Side-chain changes in a nanobody against a DUF3168 protein

The target was a DUF3168 domain-containing protein from Bacilli: MIEFLETLNLMFREVFPESYLDTNDSEEIIYPYLTYSLNLENINRNTDGFYLDIDIFDNGSSTKNIYNIESLIRHHFDYELKFTDDIFLRYYFQRSIPIPTLSDTLKRRNMQLYCKIDWRNK

The starting nanobody was: EVQLVESGGGLVQPGRSLTLSCAASGFTVRLHFTGWYRQAPGKQRELVAAIRRDVEVYADSVKGRFTISRDNAKNSIYLQMNSLRPEDTALYYCAALVREGKRFNMYWGQGTQVTVSS

The site included helical target residues L10, R13, E14 and V15, the adjoining loop at F16 and P17, and another helical stretch bearing N65, N68, I69, L72 and H75. Numbering is sequential along each chain, with no antibody scheme. All structures and binding effects here were predicted, and none were measured. Each design was built on and compared with the best so far, called the baseline.

The first design made F104Y in CDR3, where the phenylalanine lay against target L10, R13 and E14. For this variant, the predicted strength of binding shrank. No reliable pose emerged, but the added hydroxyl may have been hard to accommodate.

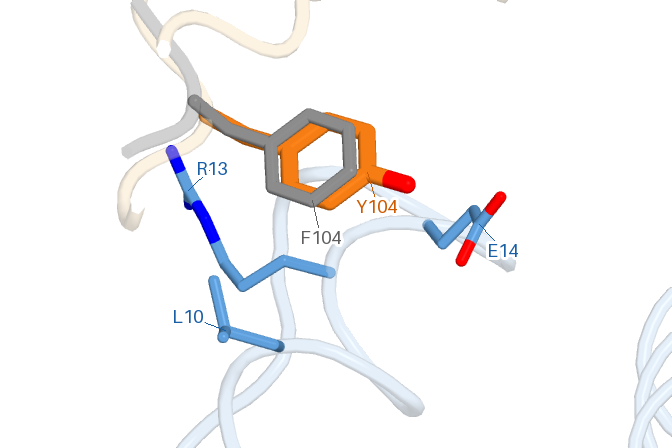
F104Y laid onto the earlier pose near target L10, R13 and E14, with the old side chain gray, the new one orange and target residues blue. The close-ups each come from a single predicted structure, whose polar contacts are dashed; only those that persist from model to model count as bonds in the text.

F33I+R99N replaced a CDR1 ring resting on target F16 and P17 and a CDR3 arginine salt-bridged to target E14. Checked in silico, it looked like a severe downgrade. The binder could not be placed with confidence, and losing either the ring or the charge could have been responsible.

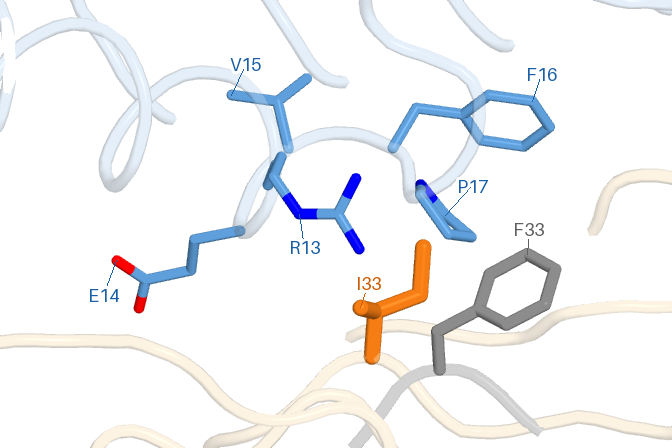
F33I near target F16 and P17.

R52K+Y58H altered CDR2, where R52 hydrogen-bonded to the backbone of target E14 and touched target L72, and the backbone of Y58 bonded to target N65. The modelled interaction benefited, and this became the baseline. Both hydrogen bonds survived, K52 also reached target V15, and binder R53 left target L72. The slimmer lysine may have fitted better, though neither change was tested alone.

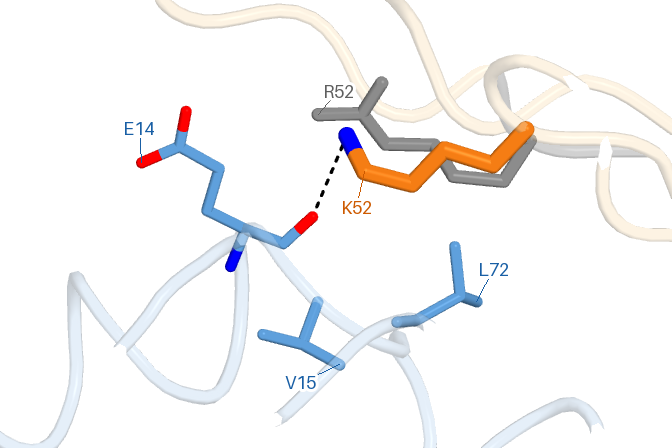
R52K near target E14, V15 and L72.

R103N+F104S replaced a CDR3 arginine that grazed target L10 and the ring lying on target L10, R13 and E14. It was likely a wash, and was not kept. S104 touched target R13 and hydrogen-bonded to it through its own backbone, while binder L97 gained contact with target F16, and binder R99 with target L10 and E14. These neighbors may have compensated for the missing ring.

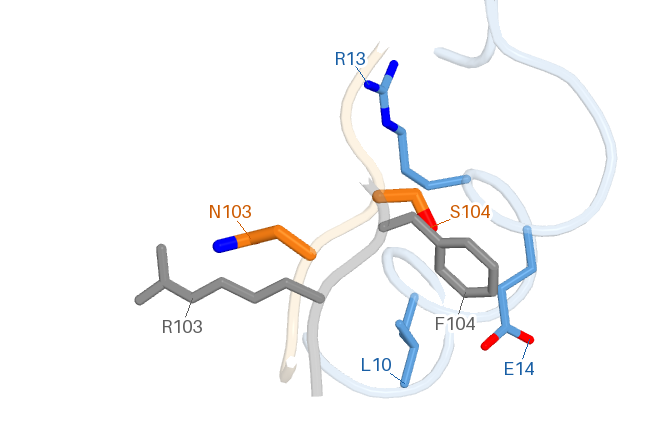
R103N+F104S near target L10, R13 and E14.

K52I removed the lysine that bonded to the backbone of target E14 and touched target V15 and L72. This binder was predicted to underperform the baseline. Isoleucine lay against target F16 and L72 without the hydrogen bond, suggesting that nonpolar contact could not replace a donor here.

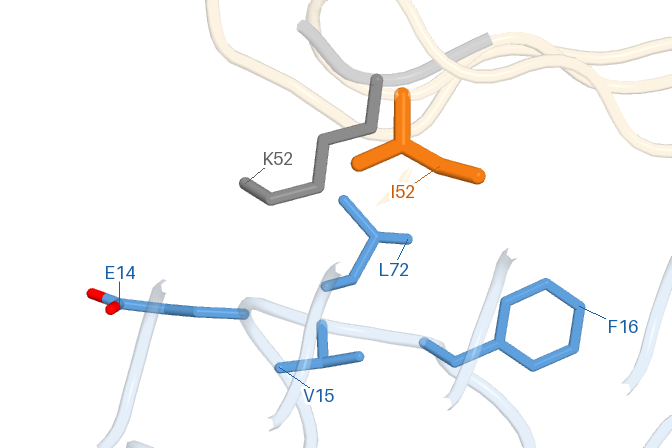
K52I near target E14, V15, F16 and L72.

L97Y changed a CDR3 leucine in contact with target R13 and P17. The computed strength of binding fell. Tyrosine kept both contacts and added a hydrogen bond to target R13, so the contacts did not explain the loss, although its bulk may have hindered the loop.

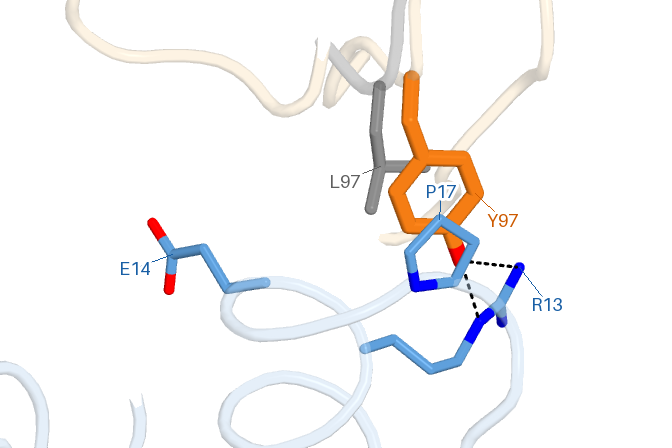
L97Y near target R13, E14 and P17.

V57T altered a CDR2 valine nestled against target P32 and N65. In silico, it looked like a major downgrade, with no dependable pose. Threonine is close to valine in shape, so the likely cost was a polar hydroxyl in a place suited to hydrocarbon.

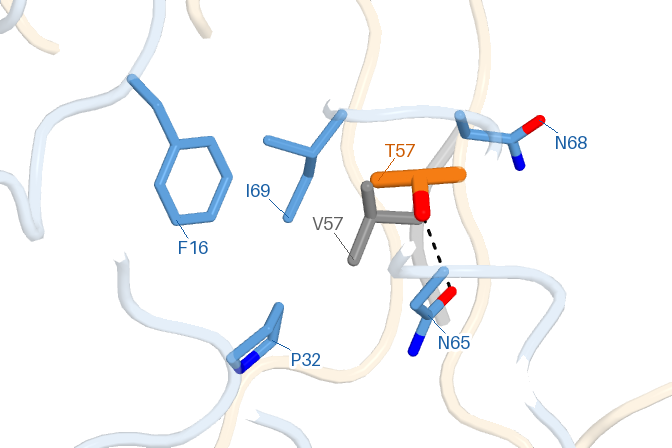
V57T near target F16, P32, N65 and I69.

V55W replaced another CDR2 valine, which sat on target N68 and L72. The predicted interaction suffered badly, and the binder's placement became uncertain. There was probably too little room for an indole against this helix.

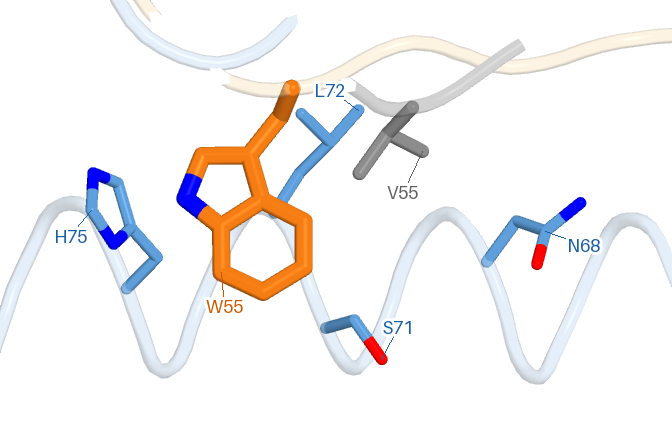
V55W near target N68, S71, L72 and H75.

M106L exchanged a CDR3 methionine that leaned on target P17. It likely made no real difference, and methionine stayed. Leucine only brushed the proline, which suggested that close packing there contributed little.

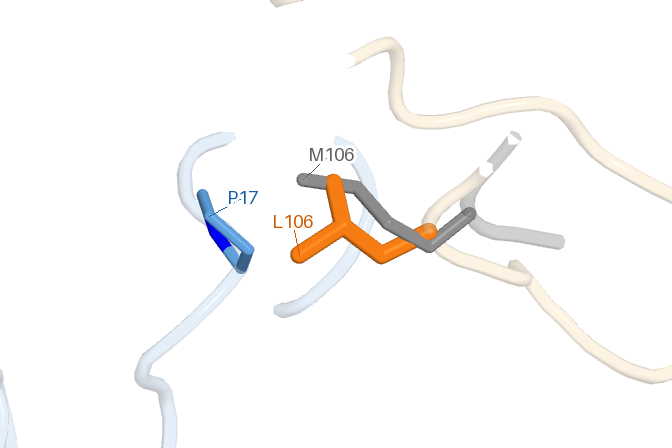
M106L near target P17.

M106R put a charge in place of the same methionine on target P17. This binder was expected to fall far short of the baseline. No trustworthy pose was found, but repulsion from nearby target R13 was a plausible cause.

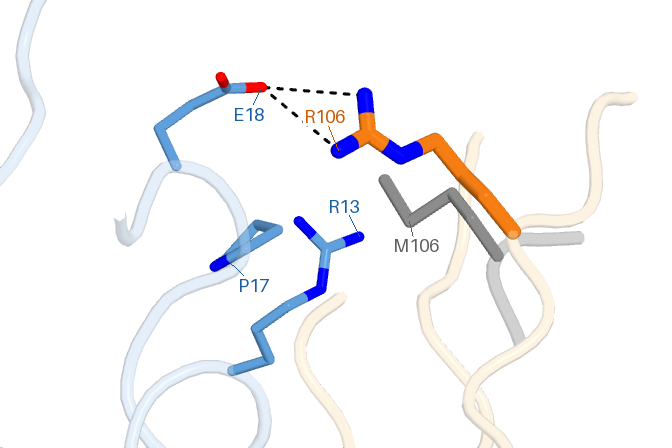
M106R near target R13, P17 and E18.

K102G removed a CDR3 side chain that only skimmed target L10. The predicted strength of binding persisted, and the baseline was retained. Glycine made the same marginal contact, consistent with a position at the edge of the interface.

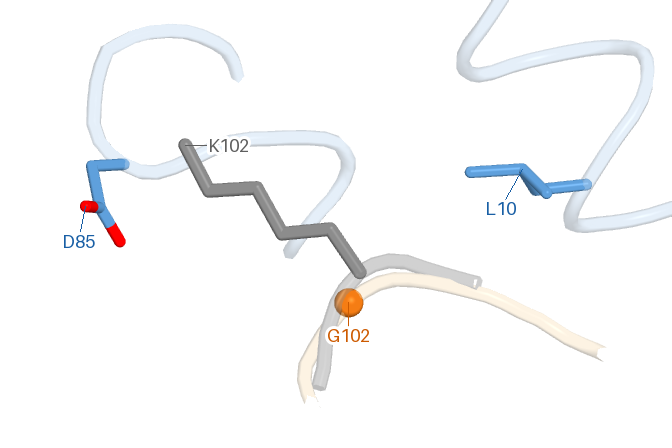
K102G near target L10 and D85.

V57I+F104Y changed the valine on target P32 and N65 together with the ring on target L10, R13 and E14. By computation, it looked like a steep downgrade and gave no clear pose. F104Y had already been unfavorable alone in the starting design, so isoleucine's share of the loss remained uncertain.

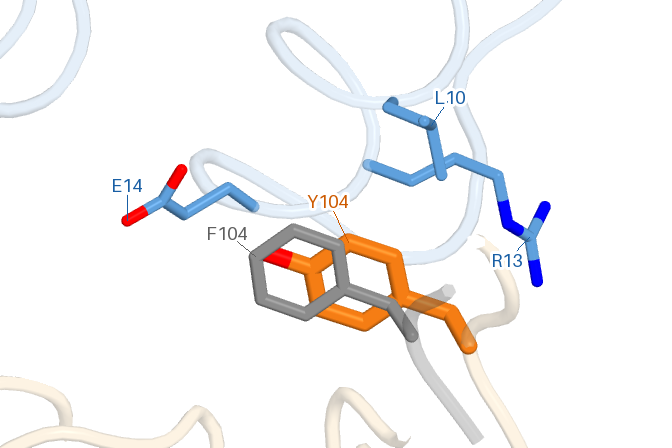
F104Y near target L10, R13 and E14.

K102N+M106Y replaced the lysine skimming target L10 and the methionine on target P17. The modelled interaction suffered greatly, leaving no reliable structure. Since binder position 102 had tolerated glycine, the bulky tyrosine was the likelier cause, though it was not isolated.

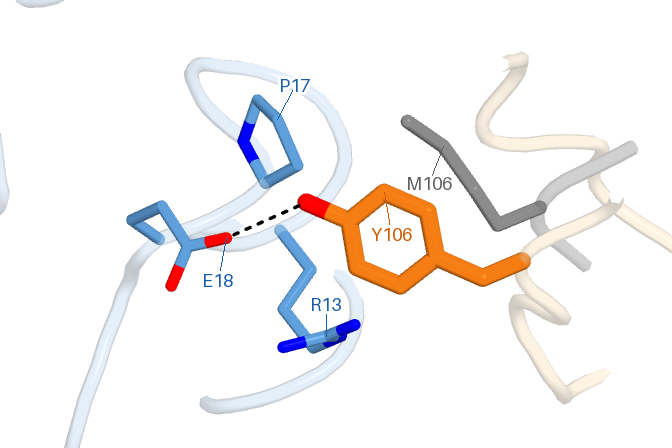
M106Y near target R13, P17 and E18.

H58L+K102I changed the histidine whose backbone bonded to target N65 and the lysine near target L10. It was likely a setback. Both contacts remained, but binder F104 lost its packing against target R13. The effect may have been indirect and could not be assigned to either change.

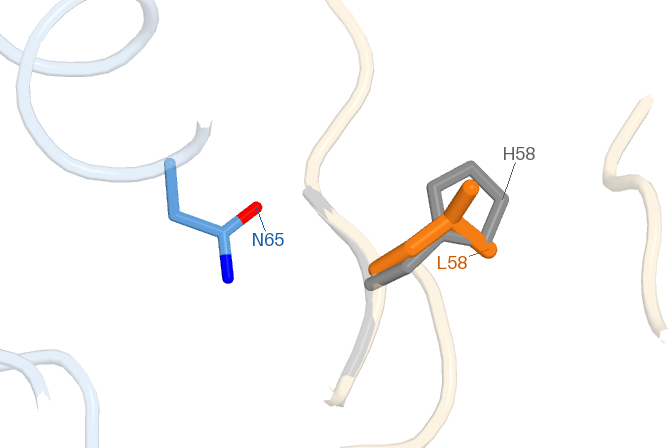
H58L near target N65.

K52H+M106R replaced the lysine engaging target E14, V15 and L72 and the methionine on target P17. This binder underperformed the baseline in the prediction. H52 preserved the lysine's contacts. R106 bonded to the backbone of target P17 and formed a salt bridge with target E18, but lay close to the like charge of target R13, which may have offset those gains. Why the pair fared less badly than M106R alone was unclear.

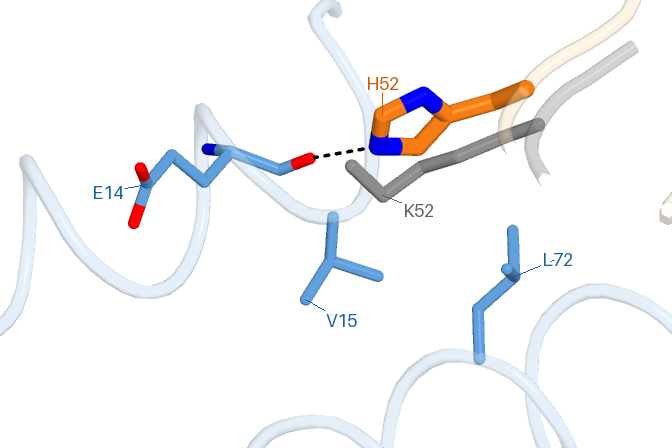
K52H near target E14, V15 and L72.

V57L lengthened the CDR2 side chain on target P32 and N65. The predicted strength of binding grew, and this became the baseline. Leucine left target P32, kept N65 and reached F16 and I69. Binder R99 also gained contact with target L10, and the backbone of binder F104 bonded to target R13. Leucine branches farther from the backbone than valine, threonine or isoleucine, which probably let it fit this hydrophobic patch.

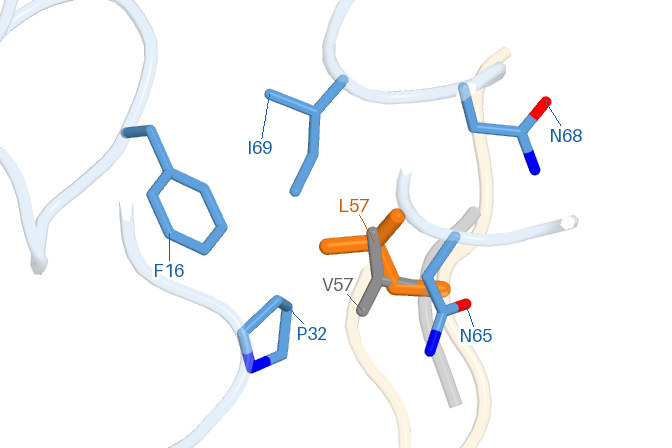
V57L near target F16, P32, N65 and I69.

F33Y+R53L changed the ring on target F16 and P17 and a CDR2 arginine lying against target H75. The computed interaction was essentially unaffected, and the pair was not carried forward. Both new residues kept those contacts, and binder K63 gained a hydrogen bond to target S62. Preserving the packing was apparently sufficient.

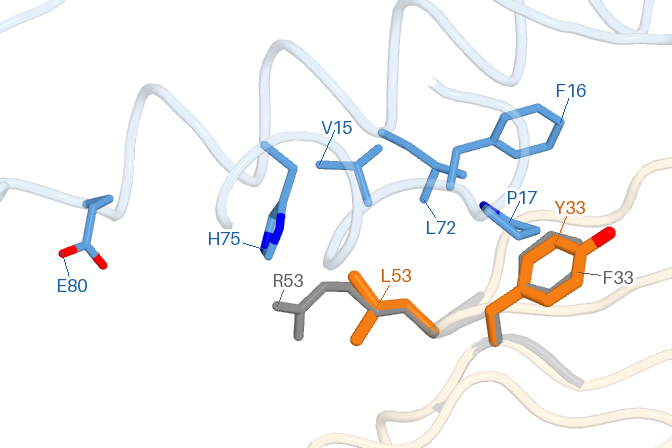
F33Y+R53L near target F16, P17 and H75.

L97G removed the CDR3 side chain touching target R13 and P17. It was likely an improvement, and became the baseline. Glycine made no lasting contact, but binder R99 now packed against target E14 and formed a salt bridge with it, as at the start. Binder F104 reached target P17, giving up target L10 and its backbone bond to target R13. With tyrosine unfavorable and glycine favorable, less bulk here seemed to let the loop settle better.

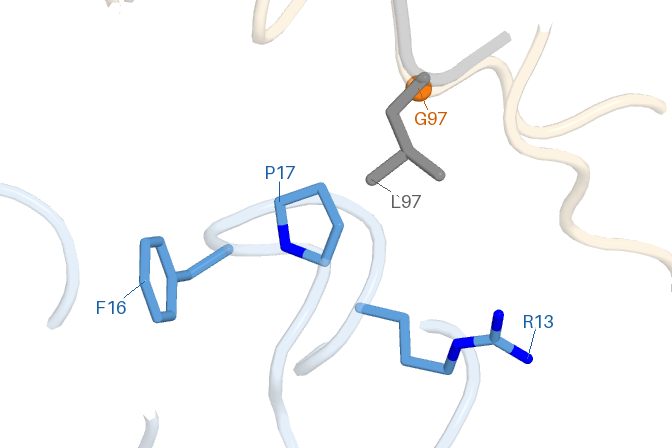
L97G near target R13, F16 and P17.

The best design overall carried R52K+V57L+Y58H+L97G and was predicted to bind far better than the start: EVQLVESGGGLVQPGRSLTLSCAASGFTVRLHFTGWYRQAPGKQRELVAAIKRDVELHADSVKGRFTISRDNAKNSIYLQMNSLRPEDTALYYCAAGVREGKRFNMYWGQGTQVTVSS

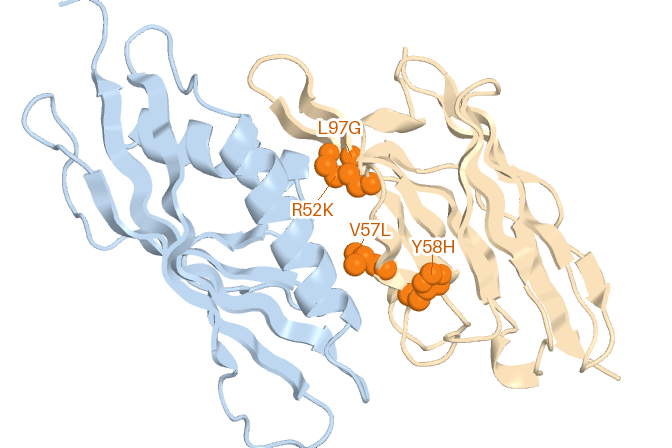
The final complex, with the target pale blue, the binder pale orange and side chains that differ from the start as orange spheres.

For this target, the predictions favored a CDR2 fitted closely to the helical surface. That meant a hydrogen-bond donor such as lysine at binder position 52 for the backbone of target E14, a small nonpolar residue at 55 against target N68 and L72, and leucine at 57 for target F16 and I69. Binder R53 met target H75, and the backbones of binder E56 and H58 bonded to target N68 and N65. Framework residues Q44 and D60, never varied, contacted the target loops around E28 and S61.

Around target E14 and P17, the favored binder had an aromatic ring at 33, glycine at 97, arginine at 99 for the salt bridge, and methionine or leucine at 106. Phenylalanine served at 104, although serine was tolerated alongside R103N. The predictions disfavored losing the donor at binder position 52, a hydroxyl at 57, large rings at 55 or 97, tyrosine at 104, and a positive charge or possibly a ring at 106.